# Designing a minibinder against a Cytophagales toxin

The surface that the binder covers on this Cytophagales toxin consists of a strand at the start of the chain and the helices that follow it. Nonpolar side chains make up much of the patch, with acidic ones alongside. The binder, a 77-residue miniprotein, meets it with three strands.

Target sequence: MVLYQLSPAAEEDLIAIWLYLAENASEQVADNIIDELSDACQHLAQNPLTGRNRNELRKDLRSFPVSSYLIFYDIIALNHIVVRRVLHQRRDVNTILEG

Starting binder sequence: MTLKELIEKAESLGFKVKLQPREGKVILGVGAFLRSKKGPFTMVFEAIEVNSQSLNAEVDEKEAEEFLEKLEEAVNQ

On the target, Tyr4 and Leu6 lie in the strand, while Glu11, Leu14, Ile15, Trp18, Leu19 and Ile34 lie in helices. Every structure and binding outcome here is a computer prediction, with nothing measured. Each step makes replacements in the binder and compares the result with the incumbent, the best design so far.

## Step 1: p.Lys16Glu

What p.Lys16Glu produces, where the target is concerned, is weaker predicted binding. Lys16, on the binder's first strand, forms salt bridges with target Glu11 and Glu12, hydrogen-bonds to the Pro8 backbone and lies against Ile15. Glutamate loses all of this and brings a negative charge close to Glu11. Trading attraction for repulsion is the likely cost, and the starting design remains the incumbent.

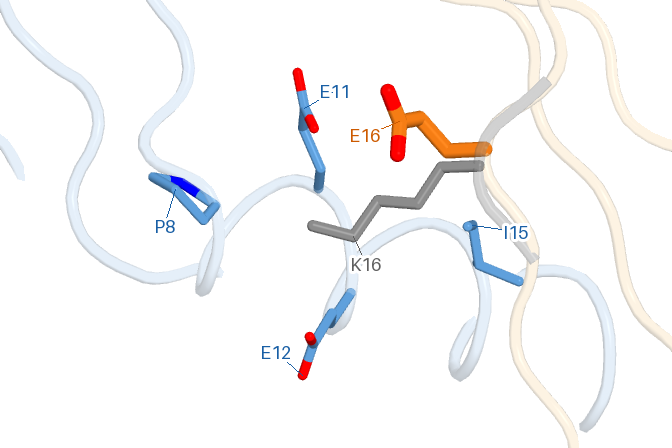
The p.Lys16Glu site with target Pro8, Glu11, Glu12 and Ile15, showing the old side chain in gray, the new in orange and target residues in blue. Each close-up shows one of several predicted models, with close polar atoms joined by dashes; the text follows the consensus of the predictions, so the two can differ.

## Step 2: p.Arg35Val and p.Phe45Ile

If p.Arg35Val and p.Phe45Ile are made, binding is likely to be much poorer. Binder Arg35, on the second strand, hydrogen-bonds to the backbone of target Tyr4. Binder Phe45, on the third, nestles among target Leu14, Ile15, Trp18 and Ile34. Valine has no polar side chain and isoleucine is smaller than the ring, so either could be responsible. The variant has no reliable modelled placement and is dropped.

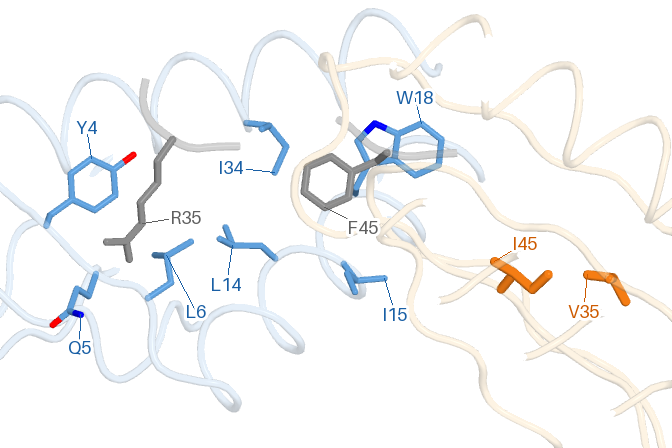
The p.Arg35Val and p.Phe45Ile variant laid onto the earlier pose, with target residues including Tyr4, Leu14 and Trp18.

## Step 3: p.Lys18Phe and p.Phe45Tyr

Following p.Lys18Phe and p.Phe45Tyr, the complex shows severely impaired predicted binding. Binder Lys18, on the first strand, originally rests against target Ile15, and phenylalanine puts a rigid ring there. Tyrosine at binder position 45 adds a hydroxyl, which may be hard to bury among nonpolar neighbours. The new contacts are too uncertain to separate these explanations, and neither replacement is kept.

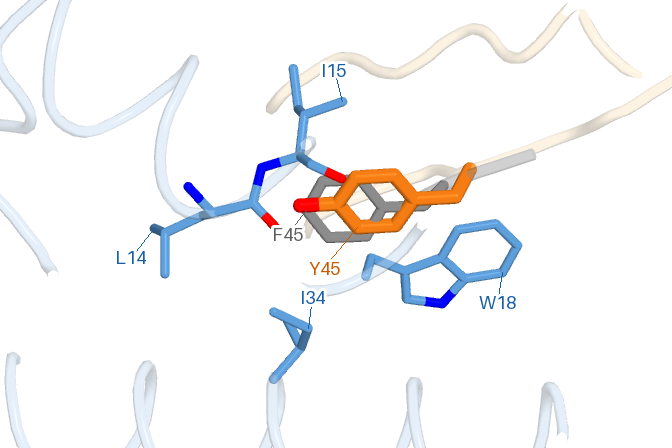
The p.Phe45Tyr site with target Leu14, Ile15, Trp18 and Ile34.

## Step 4: p.Gly29Tyr and p.Phe45Ile

With p.Gly29Tyr and p.Phe45Ile, the expected result is weaker binding. Binder Gly29, on the second strand, only grazes target Ile15 and Leu19, whereas tyrosine lies against Trp18 and Leu19. Binder Ile45 retains Trp18 but loses Leu14, Ile15 and Ile34. The binder shifts, and its Met43 leaves target Ser38 for Ile15 and Trp18. The added ring apparently falls short of replacing the lost one, so the incumbent stays.

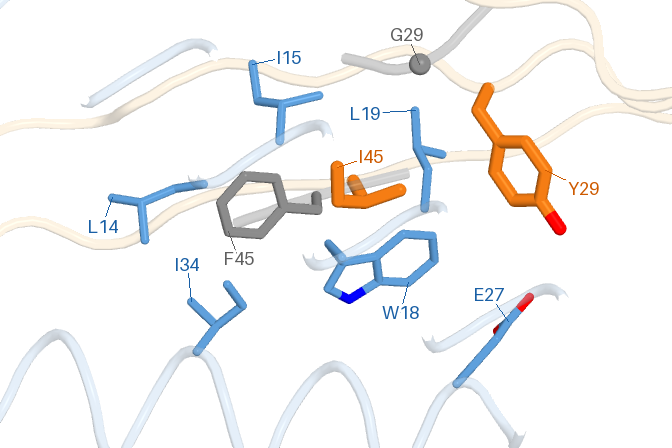
The p.Gly29Tyr and p.Phe45Ile sites with target residues including Ile15, Trp18 and Leu19.

## Step 5: p.Val30Ile and p.Phe41Arg

If p.Val30Ile and p.Phe41Arg are made, binding is likely to be poorer. Binder Val30, on the second strand, has only marginal contact with target Ile15. Binder Phe41, on the third, covers target Tyr4 and Leu6. A charged arginine may suit that patch badly, but the extra bulk at position 30 could also matter. The variant cannot be positioned with confidence and is set aside.

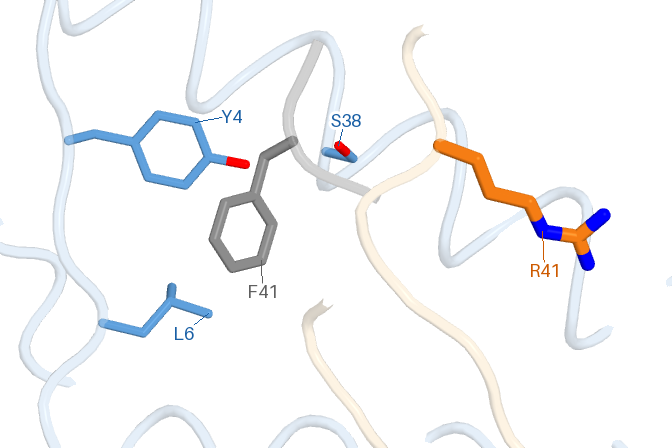
The p.Phe41Arg site, laid onto the earlier pose, with target Tyr4, Leu6 and Ser38.

## Step 6: p.Phe45Trp

Following p.Phe45Trp, the complex shows greatly impaired predicted binding. Tryptophan is aromatic like the binder's original phenylalanine, but its double ring may be too large for the space among target Leu14, Ile15, Trp18 and Ile34. No dependable pose emerges to confirm this. Since the replacement is made alone, the loss does belong to position 45, and phenylalanine stays.

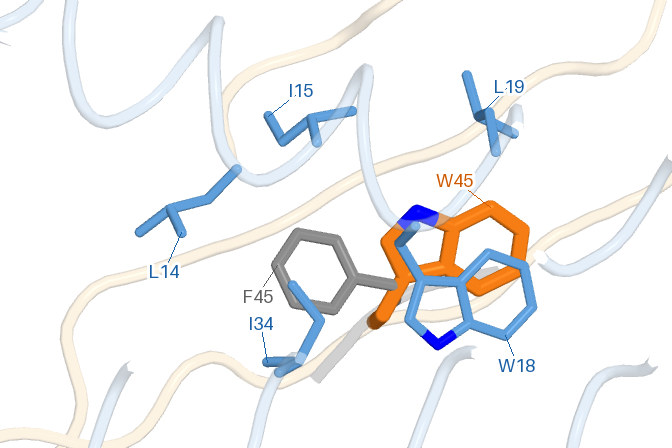
The p.Phe45Trp site with target Leu14, Ile15, Trp18, Leu19 and Ile34.

## Step 7: p.Lys16Ile and p.Lys18Ala

What p.Lys16Ile and p.Lys18Ala produce is weaker predicted binding. Binder Ile16 still touches target Glu11 and Ile15, but forms neither the salt bridges nor the hydrogen bond to Pro8. Binder Ala18 keeps its contact with Ile15, while binder Arg22 no longer packs against target Glu23. Removing two positive charges beside an acidic helix may explain the decline, although their shares are unknown. Both lysines are retained.

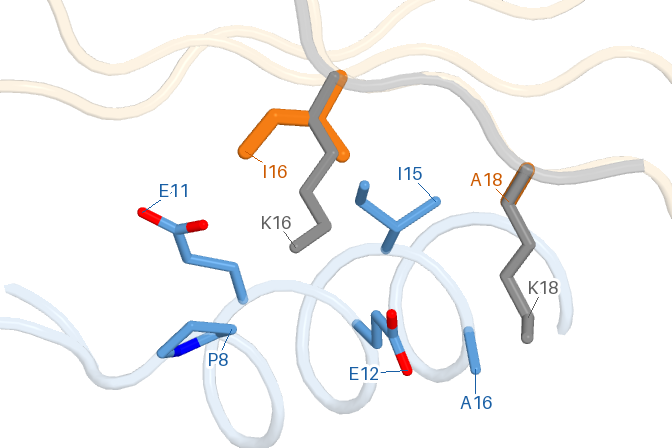
The p.Lys16Ile and p.Lys18Ala sites with target Pro8, Glu11, Glu12, Ile15 and Ala16.

## Step 8: p.Phe45Ile and p.Glu46Asp

If p.Phe45Ile and p.Glu46Asp are made, binding is expected to be far poorer. Binder Glu46, on the third strand, sits near the similarly charged target Glu27, and aspartate shortens the side chain without removing the charge. The modelled arrangement is unreliable, and the pair is discarded. Every variant carrying Ile45 so far has fared worse, which casts suspicion on it, though it has never been tried alone.

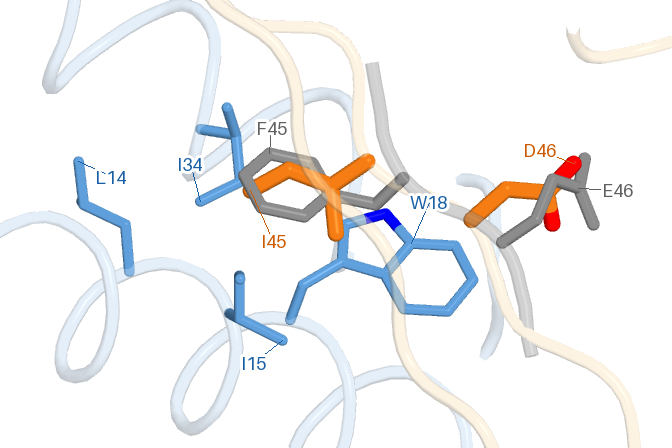
The p.Phe45Ile and p.Glu46Asp sites with target Leu14, Ile15, Trp18 and Ile34.

## Step 9: p.Ile27Phe and p.Met43Glu

Following p.Ile27Phe and p.Met43Glu, the complex shows impaired predicted binding. Binder Ile27, on the second strand, just brushes target Leu19 and Glu23. Binder Met43, on the third, reaches target Leu14, Ile34 and Ser38. Burying a carboxylate in that largely nonpolar spot is probably costly, but without a trustworthy pose the new phenylalanine cannot be cleared. The incumbent is unchanged.

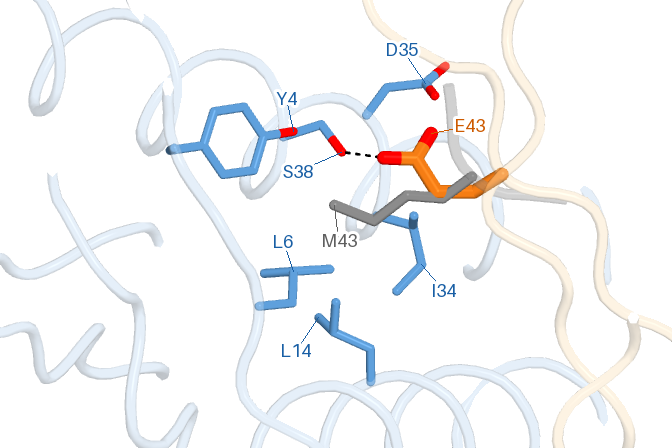
The p.Met43Glu site with target residues including Leu14, Ile34 and Ser38.

## Step 10: p.Pro40Val

What p.Pro40Val produces is much tighter predicted binding. Binder Pro40, on the third strand, scarcely meets target Gln42, and valine makes no consistent target contact. Binder Arg22 also loses its packing against target Glu23, so the contacts do not explain the gain. Valine favors strands and restores the backbone NH that proline lacks, which may steady the strand bearing Phe41, Met43 and Phe45. This design becomes the incumbent.

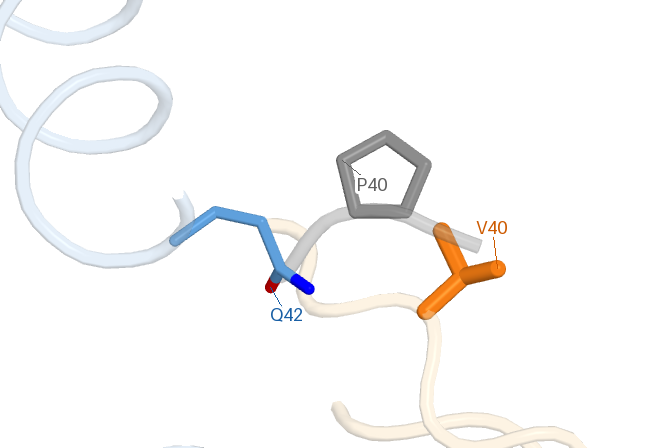
The p.Pro40Val site with target Gln42.

## Step 11: p.Phe45Ala

If p.Phe45Ala is made, binding is likely to be much poorer. Alanine touches only target Trp18, giving up Leu14, Ile15 and Ile34. Binder Met43 gains Ile15 and Trp18 while leaving Ser38, and binder Phe41 gains a backbone hydrogen bond to target Tyr4. These adjustments seem unable to make up for the missing ring. With both alanine and tryptophan faring badly, the site appears selective for size, and Phe45 stays.

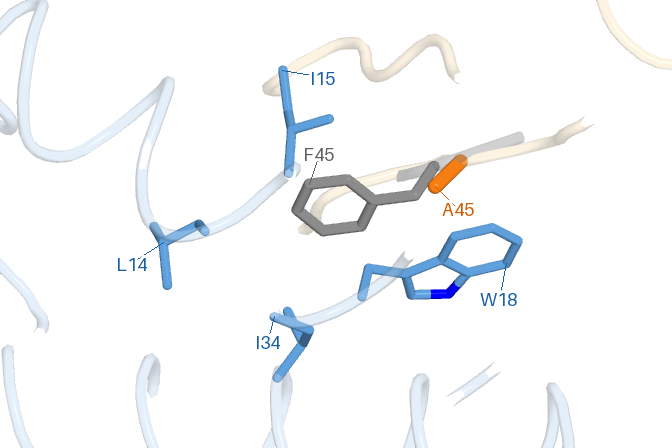
The p.Phe45Ala site with target Leu14, Ile15, Trp18 and Ile34.

## Step 12: p.Phe41Leu and p.Leu71Ile

Following p.Phe41Leu and p.Leu71Ile, the complex shows improved predicted binding. Leucine covers target Tyr4 and Leu6 as phenylalanine did, so an aromatic ring seems unnecessary here. Position 71, in the binder's second helix, has no lasting target contact before or after. Binder Lys18 newly reaches target Leu19, but the contacts give no clear cause and neither replacement can take the credit. Both join Val40 in the new incumbent.

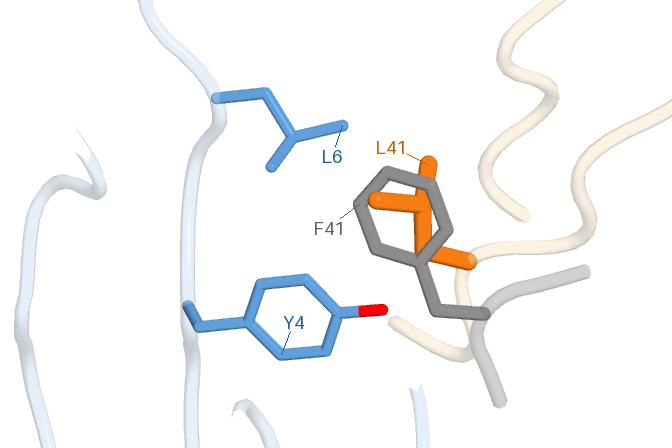
The p.Phe41Leu site with target Tyr4 and Leu6.

## Step 13: p.Lys16Ile and p.Phe45Ala

Together, p.Lys16Ile and p.Phe45Ala produce far weaker predicted binding. In this incumbent, binder Lys16 pairs only with target Glu11, and isoleucine trades that salt bridge for contact with Ile15. Binder Ala45 again holds only Trp18, while binder Met43 leaves target Tyr4 and Ser38 for Trp18. Step 11 suggests that the alanine could account for the decline by itself. Neither replacement goes forward.

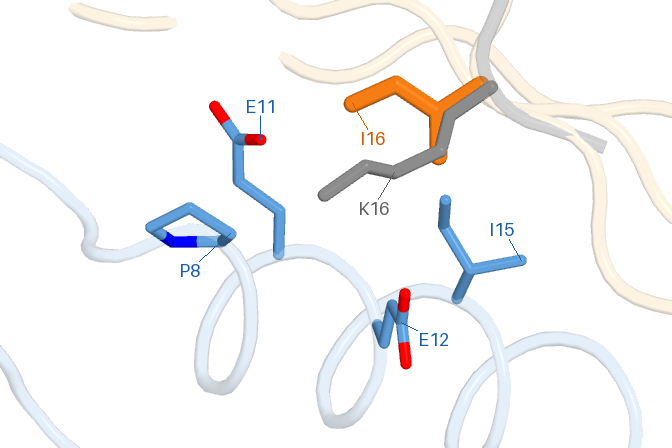
The p.Lys16Ile site with target Pro8, Glu11, Glu12 and Ile15.

## Step 14: p.Phe45Ala

If p.Phe45Ala is made alone in the current incumbent, binding is again expected to be much poorer. Contacts with target Leu14, Ile15 and Ile34 disappear, binder Met43 moves toward Trp18, and binder Leu41 gains a backbone hydrogen bond to target Tyr4. The large loss in step 13 therefore does not require Ile16, and the binder keeps its phenylalanine.

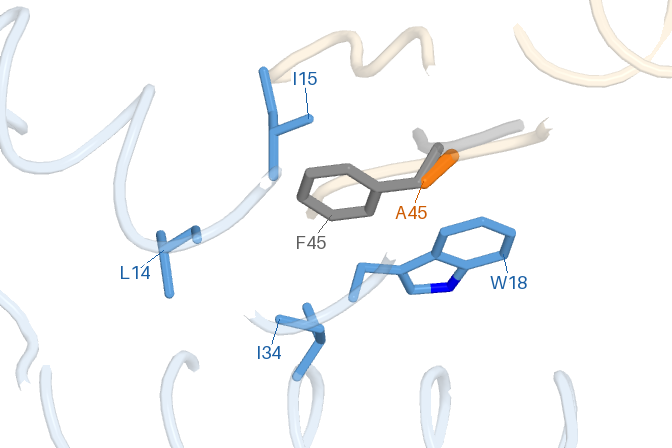
The p.Phe45Ala site with target Leu14, Ile15, Trp18 and Ile34.

## Step 15: p.Lys16Ile and p.Glu46Tyr

Following p.Lys16Ile and p.Glu46Tyr, the complex shows essentially unchanged predicted binding. Binder Ile16 lies against target Glu11 and Ile15 without a salt bridge. Binder Tyr46 removes the negative charge near target Glu27 and only skims Trp18. A lost attraction and a relieved repulsion may cancel, or both may be minor. Lys16 is thus dispensable in this combination, but the incumbent stands.

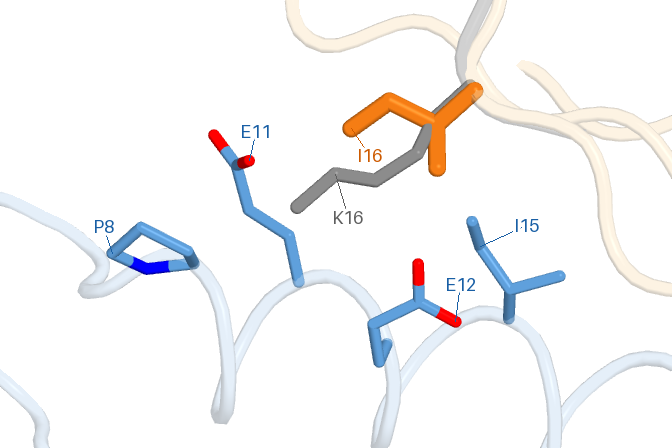
The p.Lys16Ile site with target Pro8, Glu11, Glu12 and Ile15.

## Step 16: p.Leu41Asn and p.Glu46Ser

What p.Leu41Asn and p.Glu46Ser produce is roughly unaltered predicted binding. Binder Asn41 loses target Leu6 but stays against Tyr4 and hydrogen-bonds to its backbone. Binder Ser46 removes the like charge near target Glu27, and binder Lys18 loses Leu19. Position 41 can apparently accept a small polar residue, perhaps because the target strand offers a backbone partner. With no clear gain, the pair is not adopted.

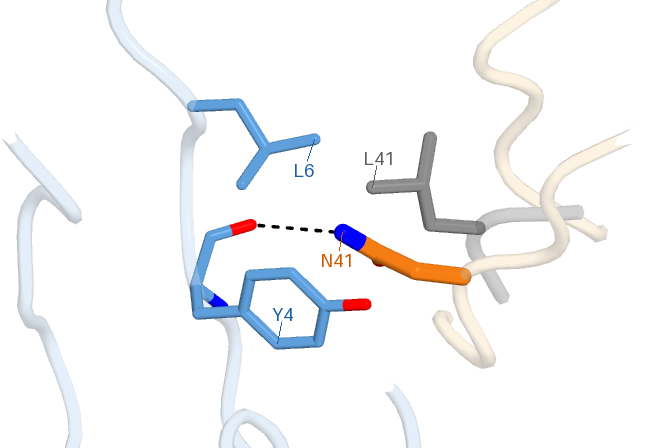
The p.Leu41Asn site with target Tyr4 and Leu6.

## Step 17: p.Phe33Met

If p.Phe33Met is made, binding is likely to be far poorer. Phe33, on the binder's second strand, spans target Leu6, Glu11, Leu14 and Ile15. Methionine touches Tyr4 and Leu6 and abandons the helix. Binder Arg35 also loses its hydrogen bond to Tyr4, and binder Leu41 loses Leu6. A broad, rigid ring seems to bridge the target's strand and helix in a way that a flexible chain does not, so Phe33 stays.

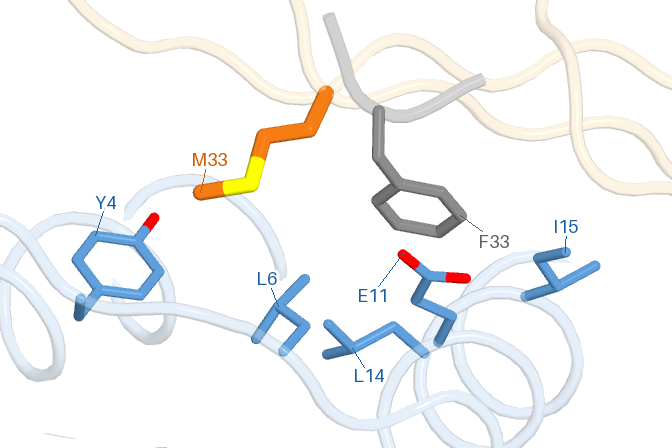
The p.Phe33Met site with target Tyr4, Leu6, Glu11, Leu14 and Ile15.

## Step 18: p.Lys16Gln and p.Phe33Met

Following p.Lys16Gln and p.Phe33Met, the complex shows severely impaired predicted binding. Binder Gln16 touches target Glu11 and Ile15 but has no charge for a salt bridge. Binder Met33 again leaves the helix, with the same losses at Arg35 and Leu41, although Met43 picks up target Leu6. Methionine alone already causes a large decline, so little can be inferred about glutamine. The incumbent remains.

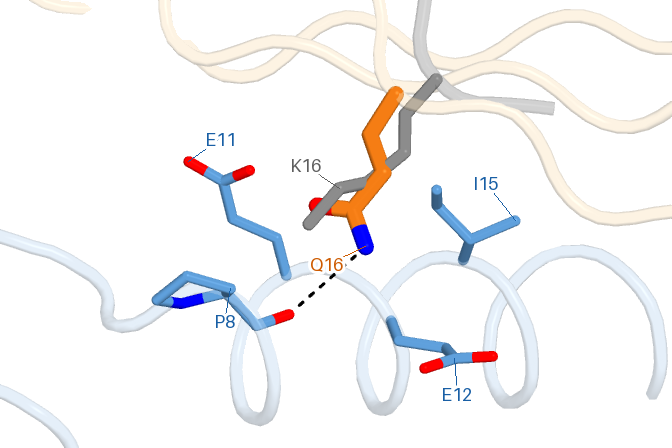
The p.Lys16Gln site with target Pro8, Glu11, Glu12 and Ile15.

## Step 19: p.Gly31Ser and p.Glu46Met

What p.Gly31Ser and p.Glu46Met produce is weaker predicted binding. Binder Gly31, on the second strand, hardly reaches target Ile15, whereas serine presses against it. Binder Met46 removes the charge near target Glu27 and grazes Trp18. Meanwhile, binder Lys16 loses its packing against target Glu11, and Lys18 loses target Ala16. Serine may crowd the helix, but it is not tested alone, and both replacements are dropped.

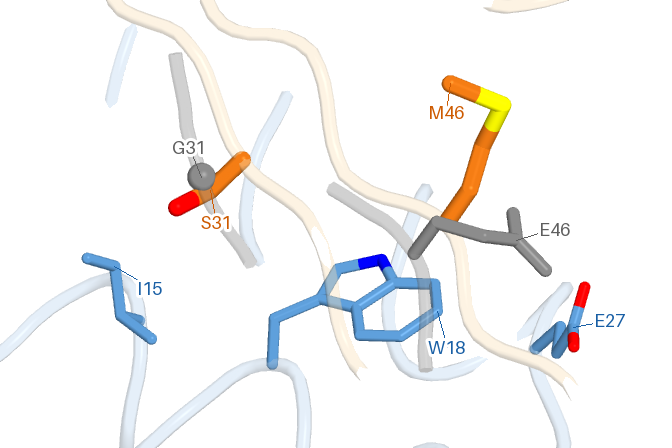
The p.Gly31Ser and p.Glu46Met sites with target Ile15, Trp18 and Glu27.

## The resulting design

The best design overall comes from step 12 and carries p.Pro40Val, p.Phe41Leu and p.Leu71Ile. Its interface is modelled with confidence, and its predicted binding is far better than that of the starting design.

Final binder sequence: MTLKELIEKAESLGFKVKLQPREGKVILGVGAFLRSKKGVLTMVFEAIEVNSQSLNAEVDEKEAEEFLEKIEEAVNQ

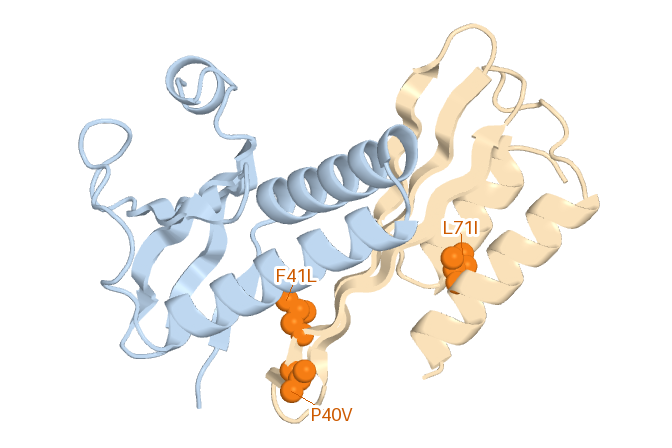
The whole final complex, with the target pale blue, the binder pale orange and side chains that differ from the start as orange spheres.

## What this target wants from a binder

The predictions favor phenylalanine at binder positions 33 and 45. Phe33 links target Leu6 to the helix bearing Leu14 and Ile15, while Phe45 fits among Leu14, Ile15, Trp18 and Ile34. Methionine at 33 and alanine or tryptophan at 45 each cause large predicted losses alone. Isoleucine and tyrosine at 45 also fare poorly, though only tested in pairs.

Around this core, the favored design has nonpolar Met43, leucine at 41 against target Tyr4 and Leu6, and Arg35 bonded to the Tyr4 backbone. Asparagine at 41 is tolerated in one pairing. Valine is strongly favored over proline at 40, possibly because it supports the binder's strand.

At the acidic edge, binder Lys16 and Arg22 pair with target Glu11 and Glu23. The predictions disfavor glutamate at 16, although isoleucine can be tolerated there, and no variant that removes the charge at 46 shows a gain. On weaker evidence from paired replacements, they also argue against glutamate at 43, arginine at 41 and a side chain at 31.